The starting design is a nanobody that sits across a mostly helical surface of a DUF4913 domain-containing protein from Corynebacterium, engaging it with all three complementarity-determining regions (CDRs). All structures and outcomes described here are computed predictions, untested by experiment.

Target sequence: MSEPQFPTVYEFVDRLILPMYGATGSRIRSVNWSARWWAHPEAVARLDSLWRRYEYLRVNEPATFLETFLRVHADYHMRQLMSESSVFADCRREDEPTLPLPSDPIKKKETR

Starting design: QVQLVESGGGVVQPGRSLRLSCAASGFTDSFDVMGWYRQAPGKQRELVASILNLLGLTNYADSVKGRFTISRDNSKNTMYLQMNSLKPEDTAVYYCARYEPGFFRHGGSETYWGQGTQVTVSS

Residues are numbered sequentially along each chain, not by an antibody scheme. In CDR1, Phe31 lies against target Trp38 and Ala39, and Val33 against target Thr8 and Tyr10. In CDR2, Leu52, Leu54 and Leu55 cover a nonpolar patch formed by target Pro41, Val44 and Ala45, while binder Asn59, Tyr60 and Asp62 hold target Met1. CDR3 places Pro101 against target Tyr10 and Trp38 and extends to target Glu11 and Asp14. Each candidate is made from, and compared with, the best design so far.

## Candidate 1: R105Y

The binding outlook for R105Y is predicted to be positive. Arg105, in CDR3, rests against target Asp14 and makes a backbone hydrogen bond to it, whereas tyrosine only grazes it. The benefit may arise elsewhere, since binder Asp32 gains a backbone hydrogen bond to target Tyr10 and binder Ser109 settles against the same residue. The mutation is carried forward.

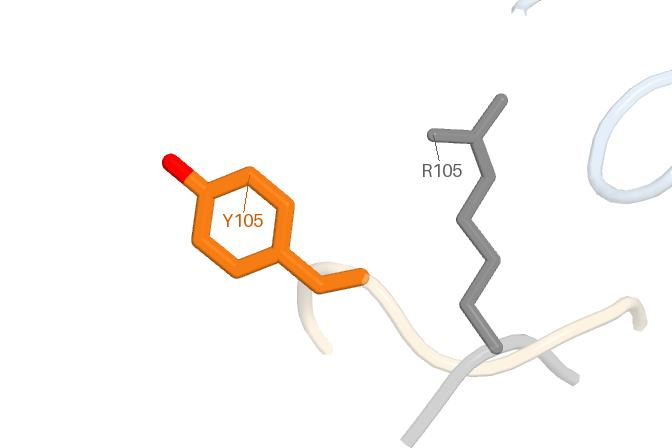
R105Y, with the old binder laid onto the new pose, the old side chain gray and the new orange; target residues, blue in these close-ups, are too distant to appear here. In every panel, a dashed line is a polar contact in that particular model; some don't hold up in repeat predictions, and the text doesn't count them.

## Candidate 2: S30D/F104Y

When it comes to S30D/F104Y, predicted binding gets better. Position 30 in CDR1 has no stable target contact before or after. In CDR3, Phe104 has by now lost its hold, and tyrosine there just reaches target Asp14. Framework Leu47 also gains contact with target Pro4. Neither mutation can be credited separately, and both are kept.

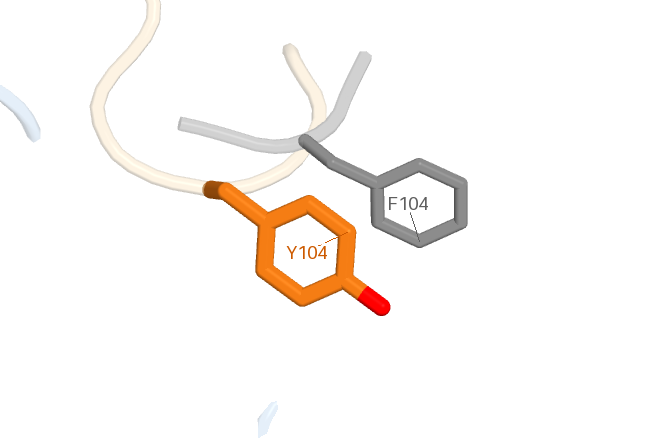
F104Y, with no target residue near enough to be drawn.

## Candidate 3: D32P/Y105R

With D32P/Y105R, modelled binding drops sharply. Binder Asp32 had supplied a backbone hydrogen bond to target Tyr10, and binder Tyr105 a light touch on target Asp14; the candidate cannot be placed reliably. Proline restricts the backbone and may distort CDR1, but the returning arginine could also be responsible. Neither is kept.

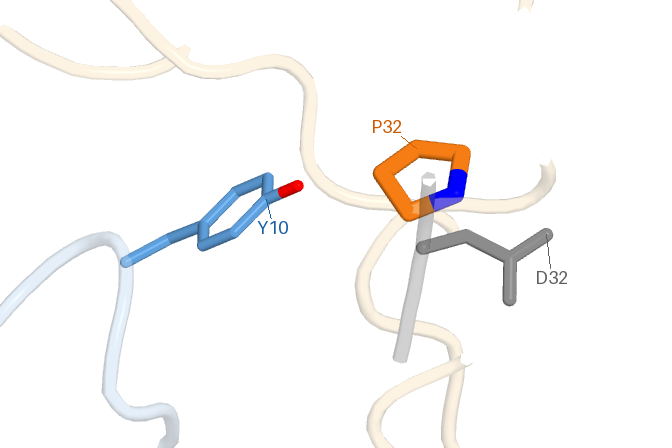
D32P beside target Tyr10.

## Candidate 4: L52F/Y105R

For L52F/Y105R, the predicted outlook is strongly negative. Leu52 in CDR2 had rested on target Val44, where a rigid aromatic ring may not fit. No dependable binding geometry emerges to test that idea, and Y105R again confounds the comparison. The pair is set aside.

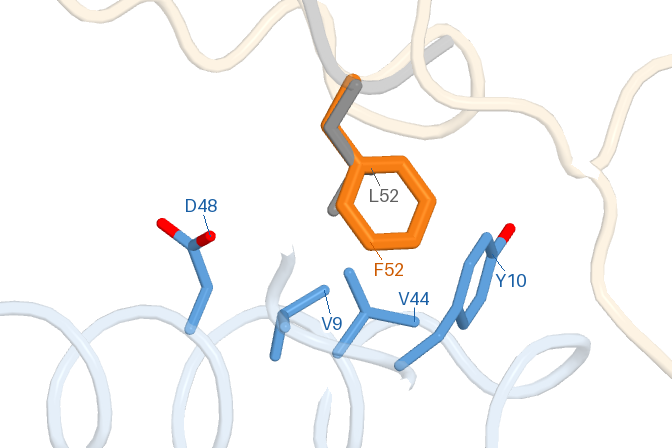
L52F among target Val9, Tyr10, Val44 and Asp48.

## Candidate 5: L57R/P101M

In the case of L57R/P101M, predicted binding gets much worse. Binder Leu57 had lain against target Asp48, and binder Pro101 against target Tyr10 and Trp38. Arginine could in principle pair with the aspartate, while methionine would loosen CDR3, but the complex is too uncertain to show either effect. Both are discarded.

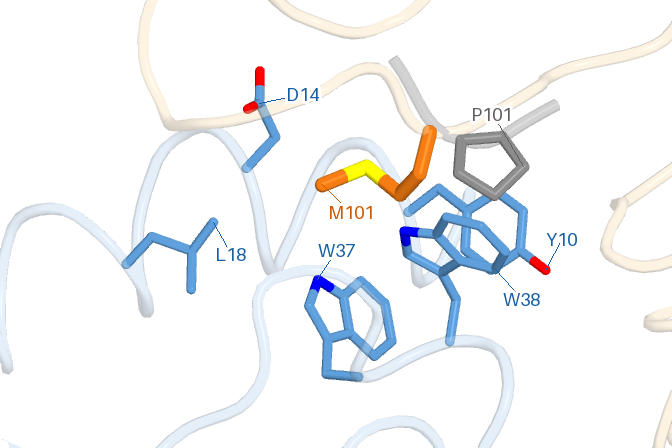
P101M with target Tyr10, Asp14, Leu18, Trp37 and Trp38.

## Candidate 6: Y105R/H106G

On introducing Y105R/H106G, computed binding falls. Both CDR3 residues had brushed target Asp14. Arginine still does, but glycine does not, and binder Gly108 loses its backbone hydrogen bond to that aspartate. The added positive charge yields no salt bridge, and the best design so far stands.

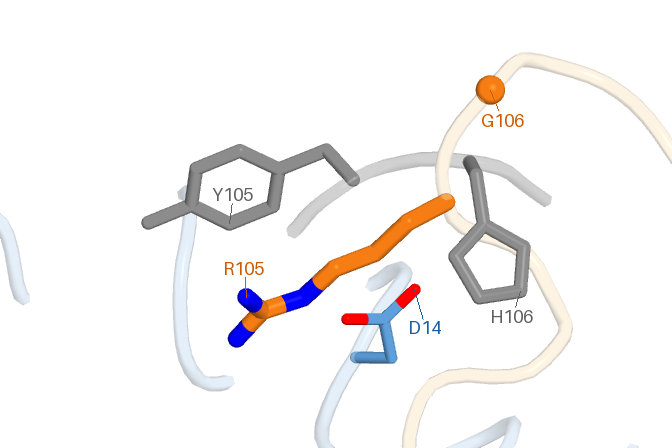
Y105R/H106G near target Asp14, with the old binder laid onto the new pose.

## Candidate 7: L54D/L55V

The computed outlook for L54D/L55V is very poor. Both CDR2 leucines had covered target Pro41 and Val44, with Leu55 also reaching target Ala45, and the candidate finds no convincing placement. Burying a carboxylate on nonpolar surface is costly, and valine has less reach than leucine, so either could contribute. The leucines stay.

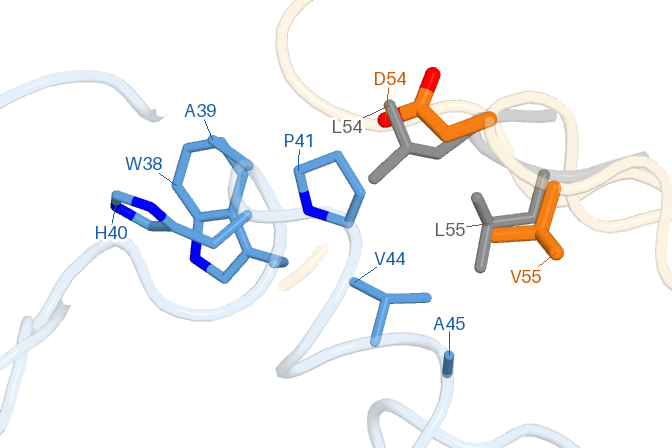
L54D/L55V laid onto the earlier design's pose, near target Pro41, Val44 and Ala45.

## Candidate 8: L54V/G108K

As for L54V/G108K, predicted binding gets far worse. Valine shortens the binder side chain facing target Pro41 and Val44, while lysine adds bulk where CDR3 makes a backbone hydrogen bond to target Asp14. The resulting arrangement is unreliable, leaving the cause unresolved, and neither mutation is retained.

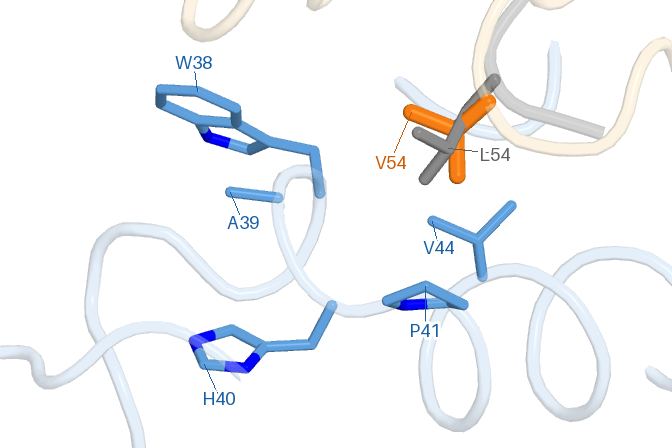
L54V with target Trp38, Ala39, His40, Pro41 and Val44.

## Candidate 9: F31L

With F31L, modelled binding drops steeply. Binder Phe31 had nestled against target Trp38 and Ala39, and this mutation alone leaves the nanobody without a well-defined position. Because leucine is also hydrophobic, the site probably depends on the size and flat face of the ring. Phenylalanine stays.

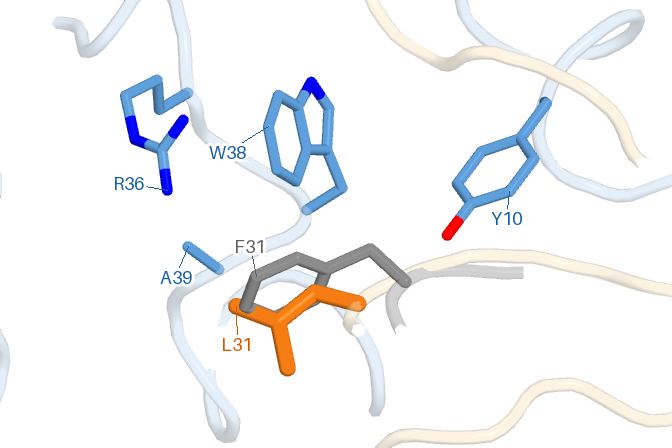
F31L with target Tyr10, Arg36, Trp38 and Ala39.

## Candidate 10: F31L/L54F

The predicted outlook for F31L/L54F is strongly unfavorable. The binder loses a ring beside target Trp38 and gains one at the position facing target Pro41 and Val44, and again cannot be placed with confidence. F31L suffices to explain this, and L54F offers no rescue. The pair is rejected.

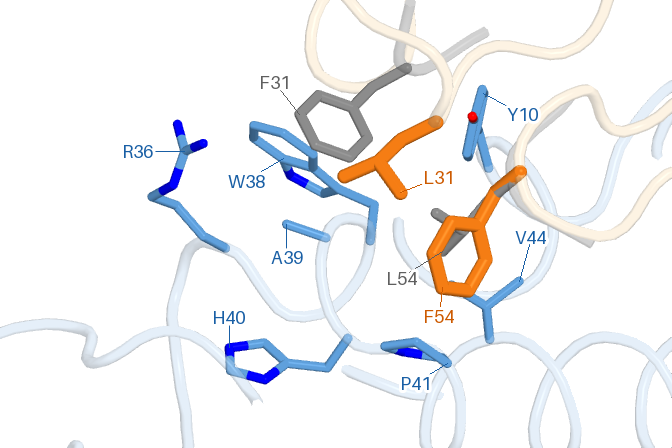
F31L/L54F laid onto the earlier design's pose, near target Trp38, Ala39, Pro41 and Val44.

## Candidate 11: G107S

When it comes to G107S, predicted binding stays about where it was. Gly107 in CDR3 had skimmed target Asp14 and Arg15, whereas serine makes no lasting contact. The backbone hydrogen bond from binder Gly108 to target Asp14 also disappears, suggesting that it is dispensable. The mutation is not adopted.

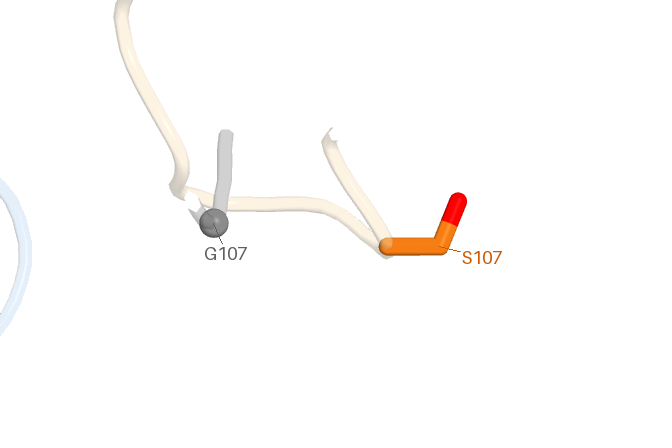
G107S, with the old binder laid onto the new pose and no target residue close enough to show.

## Candidate 12: L54F

With L54F alone, computed binding falls sharply. Binder Leu54 had fitted against target Pro41 and Val44, and phenylalanine gives no trustworthy complex. Since the side chain remains nonpolar, shape appears to matter here as well as hydrophobicity, consistent with the aspartate and valine candidates. Leucine is retained.

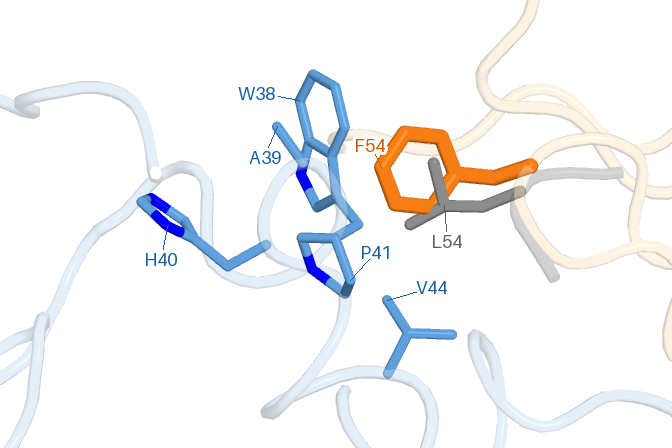
L54F with target Trp38, Ala39, His40, Pro41 and Val44.

## Candidate 13: Y99I/P101Y

The modelled outlook for Y99I/P101Y is negative. In CDR3, position 99 keeps target Thr8 but trades target Pro7 for Tyr10. Binder Tyr101 preserves the proline's contacts, reaches target Trp37 and hydrogen bonds to target Asp14. However, binder Asp32 and Leu47 lose their backbone hydrogen bonds to target Tyr10 and Glu3, respectively, and binder Val33 leaves target Thr8. Local gains seem to cost the wider fit, and the pair is dropped.

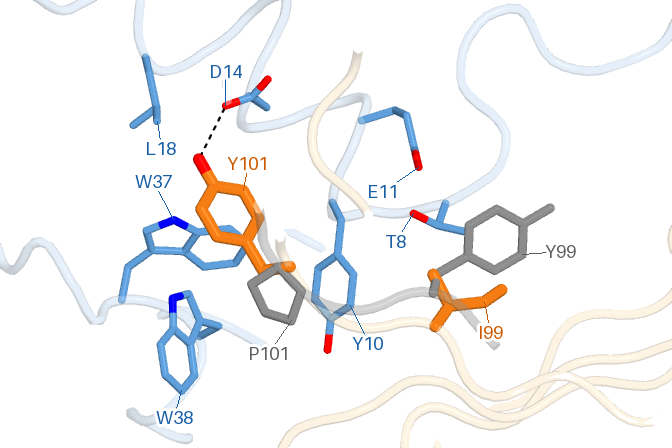
Y99I/P101Y with target Thr8, Tyr10, Asp14, Trp37 and Trp38.

## Candidate 14: N59D/E100D

In the case of N59D/E100D, predicted binding gets much worse. Binder position 59 leaves target Met1 for a salt bridge with target Arg52, while binder position 100 still only grazes target Tyr10. Binder Thr58 loses its backbone hydrogen bond to that arginine, and framework Leu47 releases target Glu3 and Pro4. The new charge pair may displace more useful interactions, although its effect is not isolated. Neither mutation is kept.

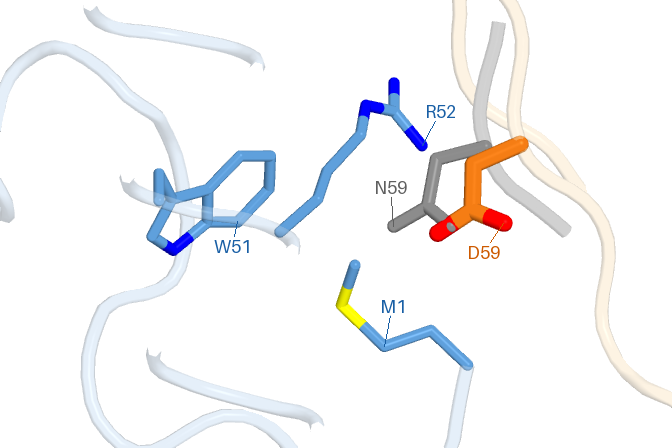
N59D with target Met1, Trp51 and Arg52.

## Candidate 15: P101A

On introducing P101A, modelled binding drops heavily. Alanine still meets target Tyr10 and Trp38, but binder Ser109 slips from that tyrosine, and binder Leu47 and Gly108 lose their backbone hydrogen bonds to the target. Proline probably helps set the shape of CDR3, which would also fit the methionine and tyrosine candidates. It stays in place.

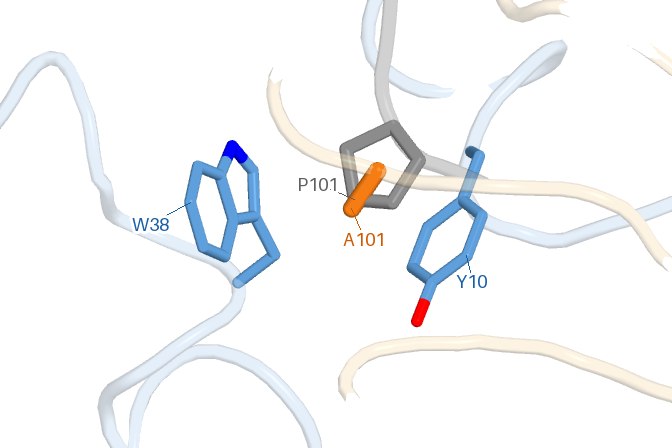
P101A beside target Tyr10 and Trp38.

## Candidate 16: S109Y

For S109Y, the computed outlook is strongly negative. Like serine, tyrosine at this CDR3 position touches target Tyr10 and hydrogen bonds to target Glu11, but the backbone bond to that glutamate is lost. Binder Leu47 also loses its bond to target Glu3, and binder Tyr99 leaves target Pro7. The ring may be too large for so close an approach, and serine is retained.

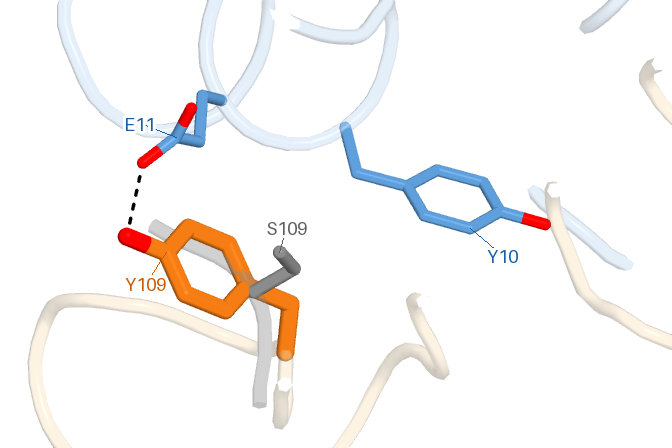
S109Y beside target Tyr10 and Glu11.

## Candidate 17: F31S/N59D

As for F31S/N59D, predicted binding gets far worse. Binder Ser31 reaches target Trp38 but no longer Ala39. Binder Asp59 again exchanges target Met1 for a salt bridge to target Arg52, with the same losses at binder Leu47 and Thr58 as before. That recurrence implicates N59D in the rearrangement, though removing the ring probably costs as well. Both are discarded.

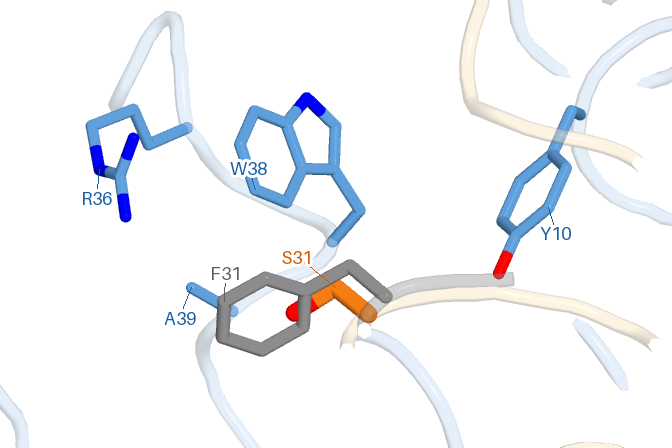
F31S with target Tyr10, Arg36, Trp38 and Ala39.

## Candidate 18: Y105R

With Y105R alone, computed binding falls steeply. Either residue merely brushes target Asp14, so local contacts do not explain the result. Farther away, binder Leu47, Leu54 and Asn59 lose contact with target Pro4, Pro41 and Met1, respectively. Tyrosine stays, and the size of this loss means that D32P and L52F cannot be judged from their pairings with Y105R.

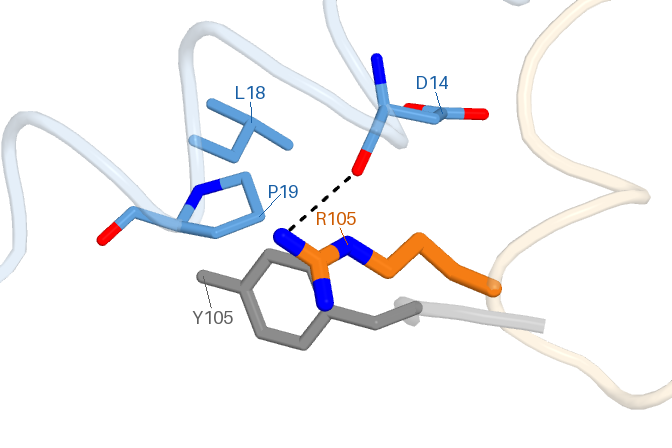
Y105R with target Asp14, Leu18 and Pro19.

## Candidate 19: F103Y/E110Y

The predicted outlook for F103Y/E110Y is positive. Neither CDR3 position had a stable contact; now Tyr103 lightly touches target Asp14, while binder Tyr110 remains unengaged. Binder Tyr104, however, settles against target Tyr10 and Glu11 and gains a backbone hydrogen bond to target Asp14. Binder Gly108 gives up its bond to that aspartate, and binder Ser109 loses its contact with target Tyr10 and a hydrogen bond to Glu11. The loop appears to reseat, through either mutation or both, and both are kept.

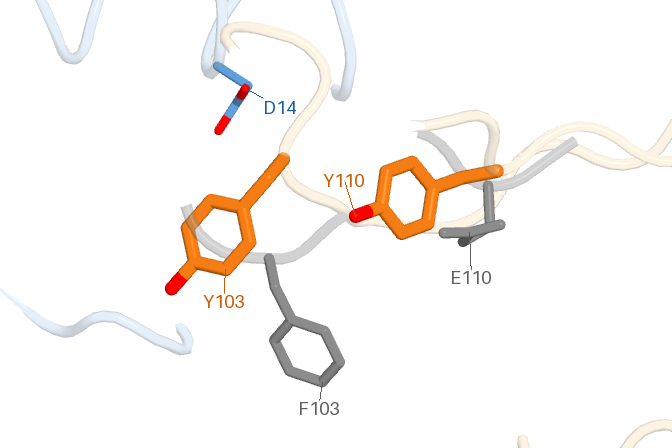
F103Y/E110Y near target Asp14.

## The resulting design and the target's preferences

Candidate 19 is the best overall. It carries S30D/F103Y/F104Y/R105Y/E110Y, has a confidently modelled interface, and is predicted to bind far better than the starting design.

Final design: QVQLVESGGGVVQPGRSLRLSCAASGFTDDFDVMGWYRQAPGKQRELVASILNLLGLTNYADSVKGRFTISRDNSKNTMYLQMNSLKPEDTAVYYCARYEPGYYYHGGSYTYWGQGTQVTVSS

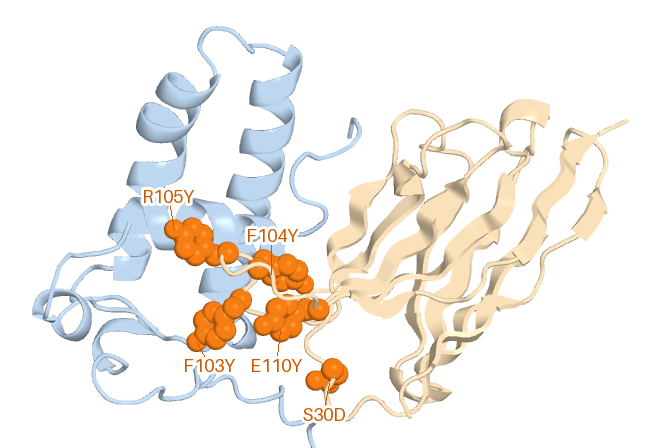
The whole final complex, with the target pale blue, the binder pale orange and side chains that differ from the start as orange spheres.

The predictions favor a binder with closely fitted nonpolar side chains at the center of the interface: aromatic Phe31 against target Trp38 and Ala39, rigid Pro101 against target Tyr10 and Trp38, and CDR2 leucines over target Pro41, Val44 and Ala45. Single mutations support binder Phe31, Leu54 and Pro101 directly, whereas evidence for the other leucines comes only from pairs.

Around this center, they favor a small residue at binder position 109 and tyrosines at 103 to 105, with Tyr104 spread across target Tyr10, Glu11, Asp14 and Arg15. Of these tyrosines, only Tyr105 is tested alone. Neutral Asn59 in the binder appears to suit target Met1, and backbone hydrogen bonds to target Met1, Glu3, Tyr10, Asp14 and Arg52 complete the interface.

The predictions argue against arginine at binder position 105, bulk at 109, loss of the proline at 101, even conservative-looking exchanges of leucine and phenylalanine at 31 and 54, and, less certainly, aspartate at 59. On this target, an added salt bridge or a larger side chain is not expected to help when it comes at the expense of the fit elsewhere.